# Designing a minibinder for a bacterial DUF2513 domain-containing protein, edit by edit

The target is a DUF2513 domain-containing protein from Bacteria: MKRNMELVRELLLLIESNNDRRELDIPDDWDREFVAYHLKILDQAGFIKNNTKWADNKPMWMFASITWEGHEFLDSIRNDDVWSKTKAGIKQKGLEIGNVPIEVLKEYAKLQMKNLFGLE

The starting binder is a 67-residue minibinder: SLQERFEAFLIAAASRDPAEIERARRRAVAFLRRLRRRRGVSRRARRLYSSLERAIERYYRSSLESQ

Folding the sequences together gives this model.
Amino acid sequence: MKRNMELVRELLLLIESNNDRRELDIPDDWDREFVAYHLKILDQAGFIKNNTKWADNKPMWMFASITWEGHEFLDSIRNDDVWSKTKAGIKQKGLEIGNVPIEVLKEYAKLQMKNLFGLE
Amino acid sequence: SLQERFEAFLIAAASRDPAEIERARRRAVAFLRRLRRRRGVSRRARRLYSSLERAIERYYRSSLESQ
């Protein structure tokens, strides 16, 4: 499975807004195994604590909480204008955003925020 | 410009070529250090330059360990 950075951003927003006492409210039209894959790699990156439970080889119960590092990453990309400019800049360089290392993507997004809002 | 230097590092990192990553890292870090030494640089700007440098160095060290 390939990383989908739009899904990564949407999952972090969903997890941040969720009470960690409750199962994640994953939209019905999303592929649950694809979501579970992204929860796994977000956990590996240290952005969430993933507690998804499996039954019959399917992700049955999806729980996650966001970490400090996950908050900081999300903060760099949550603004729609910043995110759009980040994606456009990467595409303009002939790069696929899913292949950009996450720490580098975070700092590139912060640079776009500076360029858009003069935050230095 | 900082934008261009960081984008060069992005391209190098995406290529996963250790020699290109090393070269791009050196150039970006040197540029960031030069920016921090300039007079009149705001505290916020210094923090940004330091954050960018740390991210580049962390990525680079991680790339060496995966070889």
């Amino acid at each position: 499975m390939k990383r989908n950075m739009e899904l990564v951003r949407e999952l972090l927003l969903l997890i941040e807004s969720n009470n960690d006492r409750r199962e994640l409210d994953i939209p019905d039209d999303w592929d649950r195994e694809f979501v579970a894959y992204h929860l796994k790699i977000l956990d590996q990156a240290g952005f969430i604590k993933n507690n998804t439970k499996w039954a019959d080889n399917k992700p049955m119960w999806m729980f996650a909480s966001i970490t400090w590092e996950g908050h900081e990453f999300l903060d760099s990309i949550r603004n729609d204008d910043v995110w759009s400019k980040t994606k456009a800049g990467i595409k303009q360089k002939g790069l696929e955003i899913g292949n950009v290392p996450i720490e580098v993507l975070k700092e590139y997004a912060k640079l776009q925020m500076k360029n858009l809002f003069g935050l230095e | 410009s900082l934008q261009e230097r960081f984008e060069a590092f992005l391209i190098a990192a995406a290529s996963r070529d250790p020699a290109e990553i090393e070269r791009a890292r050196r150039r970006a870090v040197a540029f960031l250090r030069r920016l921090r030494r300039r007079r009149g640089v705001s505290r916020r700007a210094r923090r940004l330059y330091s954050s960018l440098e740390r991210a580049i160095e962390r990525y680079y060290r991680s790339s060496l360990e995966s070889q």

Every structure and every binding outcome below is computed; none has been measured.

## 1. E7T and I11A

Take the starting design as the current lead and make two edits in helix 1, E7T and I11A. Is this candidate predicted to bind the target better? No, it's a predicted step backward, and the lead stays as it was. The edits swap a negatively charged side chain for a small polar one, and a bulky greasy one for a single methyl group. Neither the lead nor the candidate has a docked arrangement reliable enough to read, so the contacts can't say which loss matters.

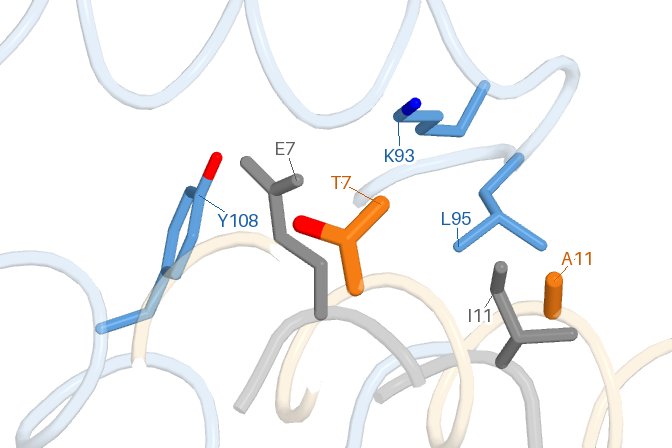
Close-up of E7T and I11A, with the old side chains in gray, the new ones in orange and the target's Lys93, Leu95 and Tyr108 in blue. Only one of the repeated predictions is pictured each time, with dashes for its possible hydrogen bonds; the description keeps to bonds found in a majority of the models.

## 2. R44M and Y59L

Claim: a candidate with R44M and Y59L, both in helix 3, binds the target about as well as the current lead. True or false? True, by prediction: the two come out about equal, and the edits are not carried forward. R44M removes a positive charge, while Y59L trades an aromatic ring for a greasy side chain without one. Again there is no dependable pose on either side, so the tie can't be traced to particular contacts. The two changes might be harmless, or might offset each other.

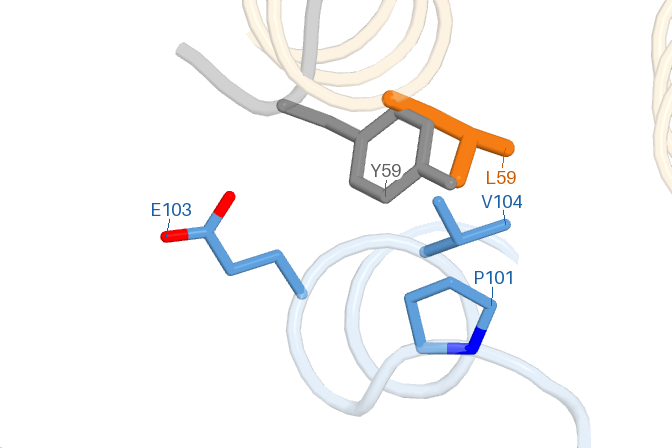
Close-up of Y59L, with the target's Pro101, Glu103 and Val104.

## 3. F6M and L10M

Are F6M and L10M, one helical turn apart in helix 1, favourable or unfavourable for binding? Favourable, according to the prediction, and this candidate becomes the current lead. The earlier pose was too uncertain to show what Phe6 and Leu10 did. Now Met10 lies against the target's Ile90, Val100, Val104 and Tyr108, while Met6 makes light contact with Val104, Tyr108 and Leu111. A likely reason is that methionine, greasy and flexible, suits this mostly greasy surface. The edits came together, so neither can claim the gain alone.

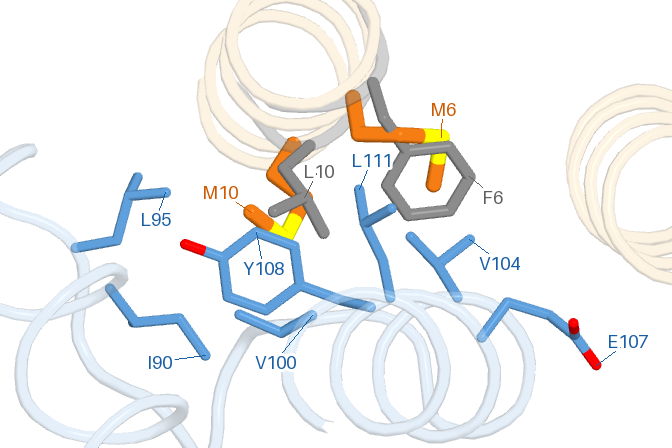
Close-up of F6M and L10M, with the target's Ile90, Leu95, Val100, Val104, Glu107, Tyr108 and Leu111.

## 4. R47F and R58Y

Would R47F and R58Y, both in helix 3, be a step backward for this binder? Yes, binding is predicted to worsen, so both arginines stay. In the lead, Arg47 forms a salt bridge with the target's Glu120, and Phe47 finds no lasting contact to replace it. Arg58 only grazes Glu103, whereas Tyr58 rests against it more fully. The lost charge pairing at position 47 plausibly outweighs that extra contact, though the paired test can't prove it.

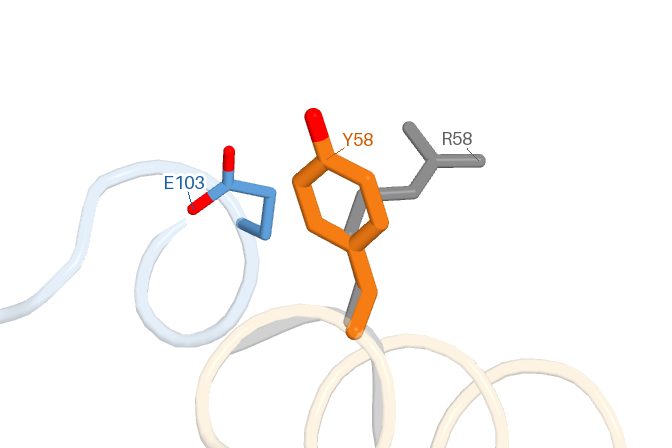
Close-up of R58Y, with the target's Glu103.

## 5. L2Y and R58Q

Is a candidate with L2Y, near the start of helix 1, and R58Q, in helix 3, an improvement over the current lead? No, it's predicted to be far worse, and the lead is unchanged. Leu2 sits against the target's Leu111, one greasy side chain on another, and Arg58 lightly meets Glu103. With both edits the model loses its reliable pose, so the new contacts can't be read. Tyrosine is bulkier and more polar than leucine, and glutamine lacks arginine's charge; either change could contribute.

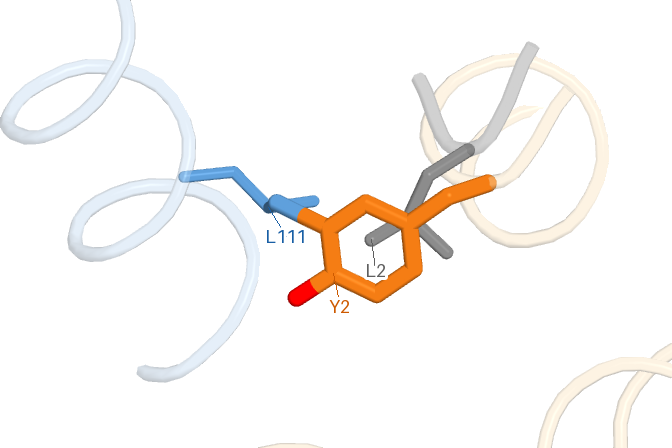
Close-up of L2Y, with the target's Leu111.

## 6. R43Q

Claim: the candidate with R43Q, a single edit in helix 3, and the current lead bind the target about equally. True or false? True, as far as the prediction goes, and the lead keeps Arg43. Neither the arginine nor the glutamine holds a steady contact with the target. That fits the result: removing a positive charge here takes nothing visible away from the interface.

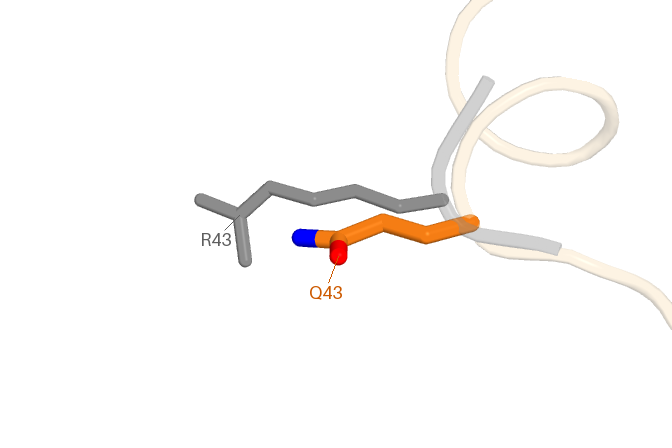
Close-up of R43Q, with no target residue close enough to be drawn.

## 7. E7D and R44Y

Are E7D, in helix 1, and R44Y, in helix 3, favourable or unfavourable for binding? Unfavourable, by prediction, and neither is kept. In the lead, Glu7 forms a salt bridge with the target's Lys93 and a hydrogen bond to Tyr108, while Arg44 lies against Glu120. The candidate has no trustworthy pose. Aspartate keeps the negative charge but is shorter, so it may not reach the same partners; tyrosine gives up arginine's positive charge beside a glutamate. The test doesn't separate the two.

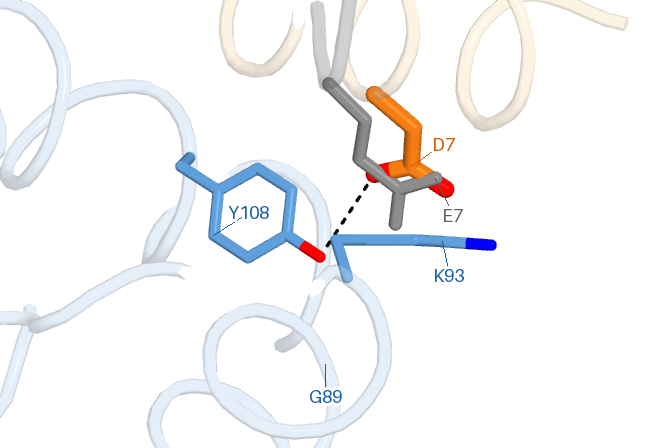
Close-up of E7D, with the target's Gly89, Lys93 and Tyr108.

## 8. S51H and R58Y

Would S51H and R58Y, both in helix 3, be a step backward? Yes, a large one in the prediction, so the lead stands. Ser51 makes a hydrogen bond to the target's Glu107, and Arg58 lightly touches Glu103. Neither contact can be followed into the candidate, whose pose is no longer dependable. Histidine is much larger than serine, so crowding is a reasonable suspicion at position 51, but R58Y changes at the same time.

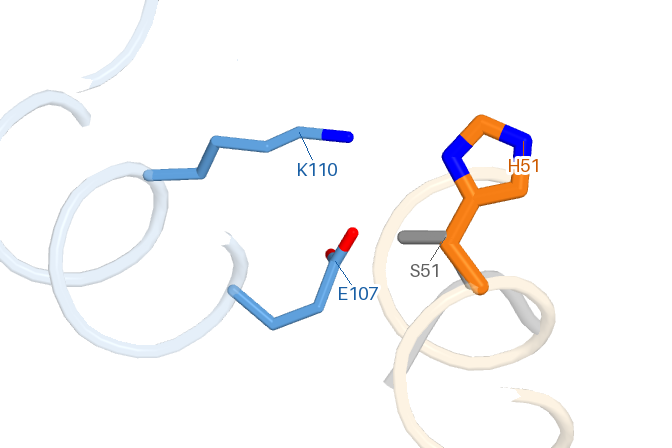
Close-up of S51H, laid onto the earlier design's pose, with the target's Glu107 and Lys110.

## 9. L52Y and A55H

Is the candidate with L52Y and A55H, neighbours in helix 3, predicted to improve on the current lead? No, it's on par, and the lead carries on without them. Leu52 rests on the target's Glu107, but Tyr52 shifts to Leu111. Ala55 touches Glu103, while His55 turns to Glu107 with a hydrogen bond. Elsewhere, Ser51 loses its hydrogen bond to Glu107 and Gln3 loses one to Tyr108, as Met6 and Met10 pick up contacts with leucines. The gains and losses plausibly cancel.

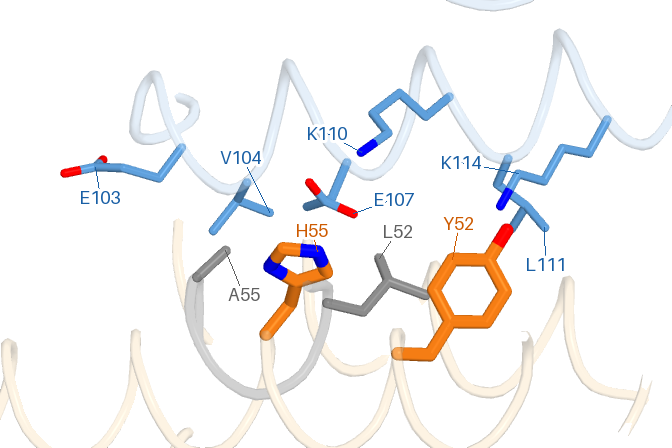
Close-up of L52Y and A55H, with the target's Glu103, Val104, Glu107, Lys110, Leu111 and Lys114.

## 10. A14R and R43V

Claim: a candidate with A14R, in helix 1, and R43V, in helix 3, binds as well as the current lead. True or false? False; it's predicted to bind far worse, and it is dropped. Ala14 just reaches the target's Leu95, and Arg43 has no steady partner. The candidate's pose is unreliable, so no direct comparison of contacts is possible. A long, charged arginine facing a leucine is the likelier problem, since position 43 has already tolerated the loss of its charge, though not a change to valine.

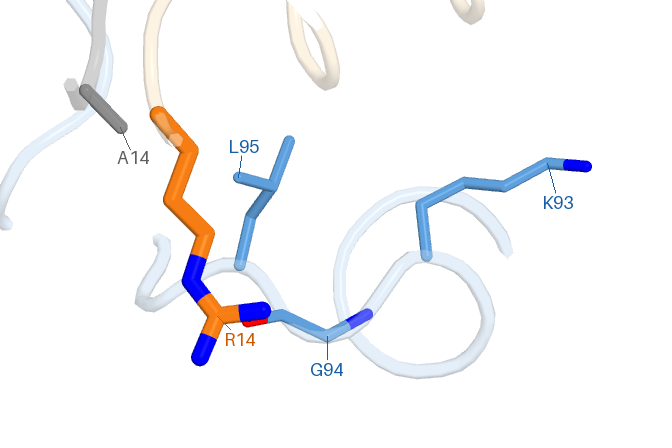
Close-up of A14R, with the target's Lys93, Gly94 and Leu95.

## 11. L52V

Is L52V, a single edit in helix 3, favourable or unfavourable for binding? Favourable, and by a large predicted margin, so this candidate becomes the current lead. Val52 keeps the contact Leu52 had with the target's Glu107. Around it, Met6 gains contacts with Glu107 and Tyr108, and Gln3 gains one with Leu111, while Met10 lets go of Ile90. Valine is smaller and still greasy, which may let the neighbouring side chains settle closer. The contacts alone don't fully account for so large a gain, but the credit belongs to this edit.

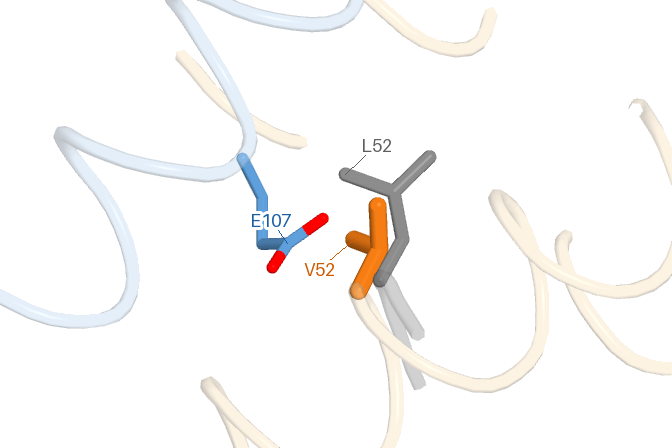
Close-up of L52V, with the target's Glu107.

## 12. A8D and A14V

Would A8D and A14V, both in helix 1, be a step backward? No, a step forward in the prediction, and both edits join the current lead. Position 8 has no steady contact with the target before or after. At position 14, alanine's light touch on Leu95 becomes a fuller valine contact with Leu95 and Asn99, although Met10 gives up its own contact with Leu95. The extra greasy surface of Val14 is the more visible explanation, but A8D could still contribute in a way the contacts don't show.

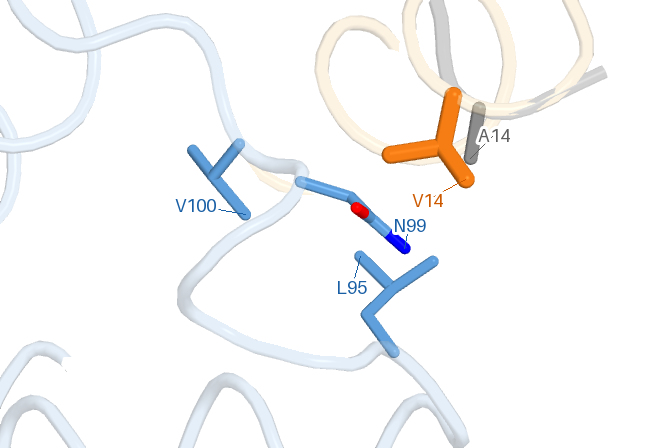
Close-up of A14V, with the target's Leu95, Asn99 and Val100.

## 13. F9K and Y59V

Is a candidate with F9K, in helix 1, and Y59V, in helix 3, an improvement over the current lead? No, it's predicted to be far worse, and the lead keeps both aromatic residues. Phe9 lies against the target's Val104, and Tyr59 against Pro101. The candidate yields no reliable pose. Putting a charged lysine where a greasy ring met a valine is an obvious mismatch, and valine offers Pro101 much less surface than tyrosine does. How the damage divides between them is unknown.

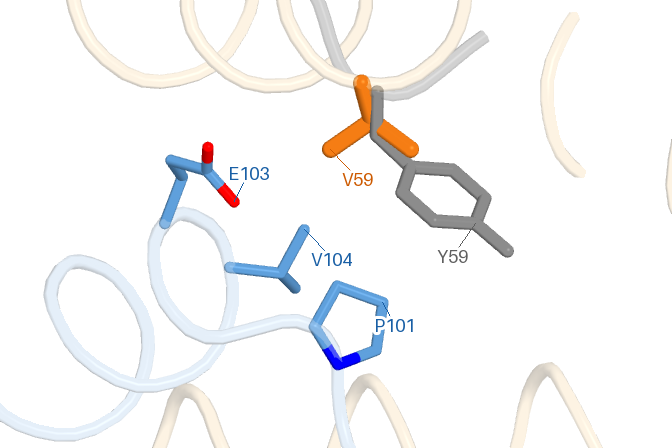
Close-up of Y59V, laid onto the earlier design's pose, with the target's Pro101, Glu103 and Val104.

## 14. M6H and A55L

Claim: the candidate with M6H, in helix 1, and A55L, in helix 3, matches the current lead in binding. True or false? False; the prediction puts it far behind, and the lead is unchanged. Met6 rests on the target's Glu107 and Tyr108, and Ala55 sits against Glu103. With the edits, the docked arrangement is no longer dependable. Histidine is more polar and less flexible than methionine, and leucine is much bulkier than alanine, so either could disturb the fit.

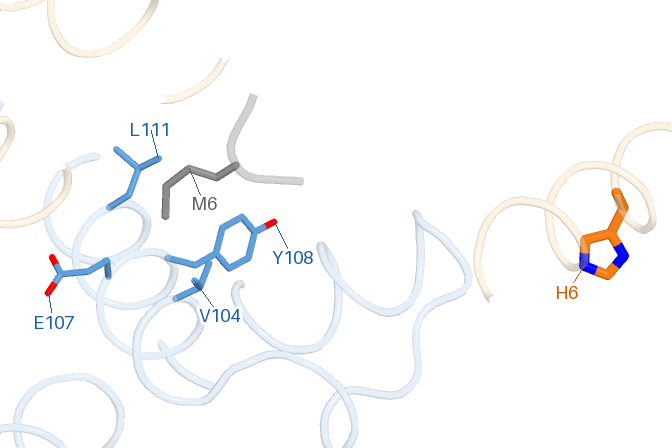
Close-up of M6H, laid onto the earlier design's pose, with the target's Val104, Glu107, Tyr108 and Leu111.

## 15. L2I and E7A

Are L2I and E7A, both in helix 1, favourable or unfavourable for binding? Unfavourable, by prediction, and the lead keeps Leu2 and Glu7. Ile2 still meets the target's Leu111, as Leu2 did. Ala7 touches Lys93 but loses the salt bridge to it, along with the hydrogen bond to Tyr108. The binder's Glu4 picks up a salt bridge with Lys93, which seems not to make up the difference. The lost charge and polar contacts at position 7 are the likely cause, though L2I isn't cleared.

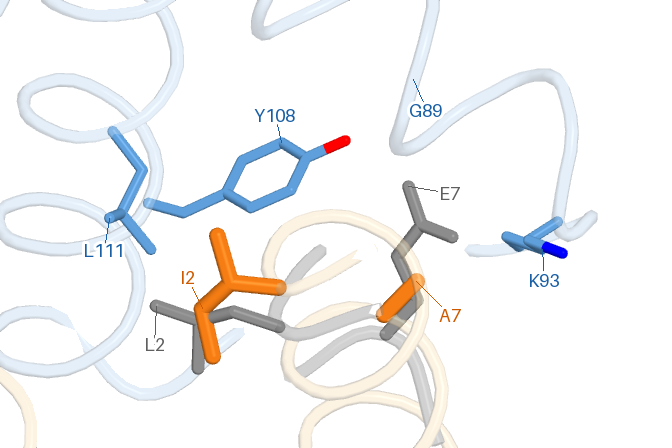
Close-up of L2I and E7A, with the target's Gly89, Lys93, Tyr108 and Leu111.

## 16. L48V

Would L48V, a single edit in helix 3, be a step backward for this binder? Yes, binding is predicted to be far worse, so Leu48 stays. Leu48 spans the target's Lys110, Leu111 and Lys114; Val48 keeps only Lys114. Arg44 also loses its contact with Leu119. Valine's shorter side chain probably can't cover the same patch, and with no other edit present, the loss traces to this one.

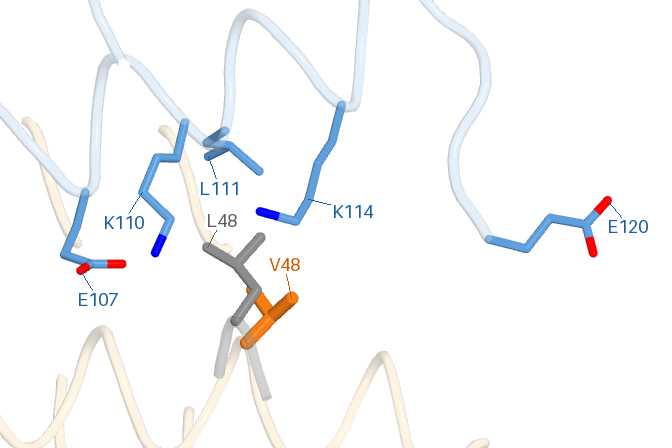
Close-up of L48V, with the target's Glu107, Lys110, Leu111, Lys114 and Glu120.

## 17. L2I and A55K

Is the candidate with L2I, in helix 1, and A55K, in helix 3, predicted to beat the current lead? No, it falls far behind, and neither edit is kept. Ile2 again holds the contact with the target's Leu111. Ala55's contact with Glu103 disappears; Lys55 lies against Glu107 instead, with its positive charge close to that of Lys110. Met6 and Gln3 also lose their contacts with Tyr108. Repulsion between the two lysines is a plausible part of the problem.

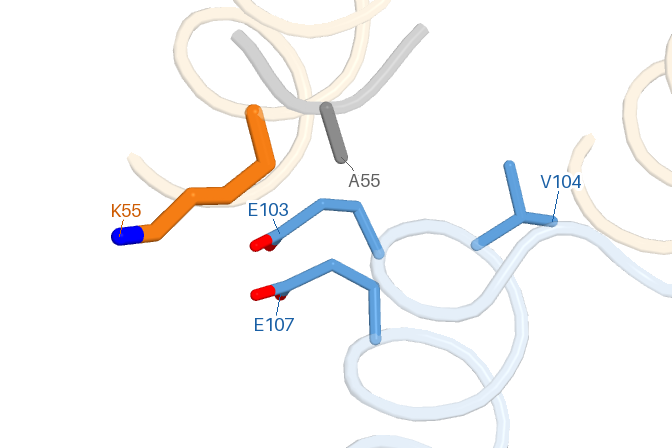
Close-up of A55K, with the target's Glu103, Val104 and Glu107.

## 18. V52D

Claim: the candidate with V52D, a single edit in helix 3, and the current lead bind the target about equally. True or false? False; the candidate is predicted to bind far worse, and Val52 stays. Val52 rests against the target's Glu107. Asp52 gains a salt bridge with Lys114, but it also brings a negative charge close to Glu107, and Met6 loses its contacts with Glu107 and Tyr108. The like charges likely cost more than the new salt bridge returns.

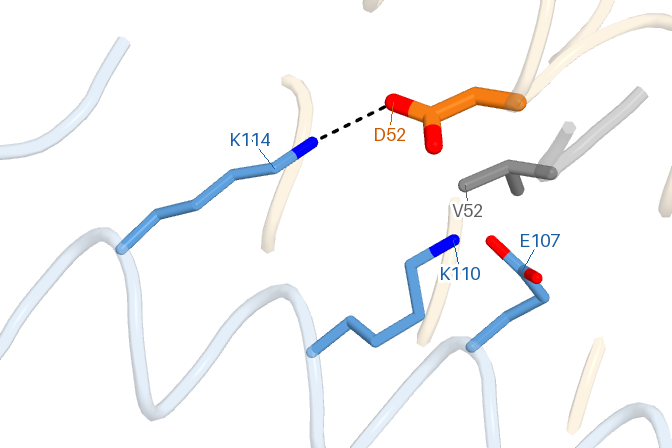
Close-up of V52D, with the target's Glu107, Lys110 and Lys114.

## The best design

The best design is the lead that emerged from trial 12. It carries F6M, L10M, L52V, A8D and A14V, and is predicted to bind far better than the starting design. Its sequence: SLQERMEDFMIAAVSRDPAEIERARRRAVAFLRRLRRRRGVSRRARRLYSSVERAIERYYRSSLESQ

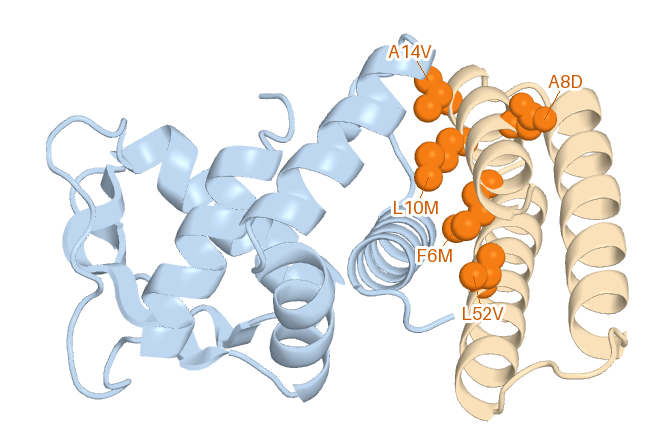
The whole final complex, with the target in pale blue, the binder in pale orange and the side chains that differ from the start as orange spheres.

## What this target wants from a binder

The predictions favor a binder that lays two helices on the target, each with its own job.

Helix 1 supplies most of the greasy contact. Positions 6 and 10 do well with methionine, facing Val104, Tyr108 and their neighbours, and position 9 with phenylalanine against Val104. Position 14 appears to want a modest greasy side chain near Leu95, not a long charged one. Position 2 meets Leu111; isoleucine keeps that contact, but its separate effect is untested. Glu7 is the polar exception, pairing with Lys93 and Tyr108. Threonine, aspartate and alanine all came with losses there, though always alongside another edit.

Helix 3 is sensitive to size and charge. The clearest lessons come from single edits: position 48 needs leucine's full reach over Lys110, Leu111 and Lys114, while position 52 prefers compact, greasy valine to leucine and suffers badly with aspartate. Position 55 seems best kept small, since leucine and lysine both appeared in much weaker candidates, although histidine held level alongside L52Y. Ser51 and Tyr59 look worth keeping for their contacts with Glu107 and Pro101, but the evidence is paired, and Y59L was neutral in the starting design.

Above all, the predictions favor matching charge to place. Avoid negative charge beside Glu107 and positive charge beside Lys110, and keep charged side chains off the greasy patch around Leu95 and Val104. Position 43, which touches nothing, can lose its charge to glutamine at no predicted cost.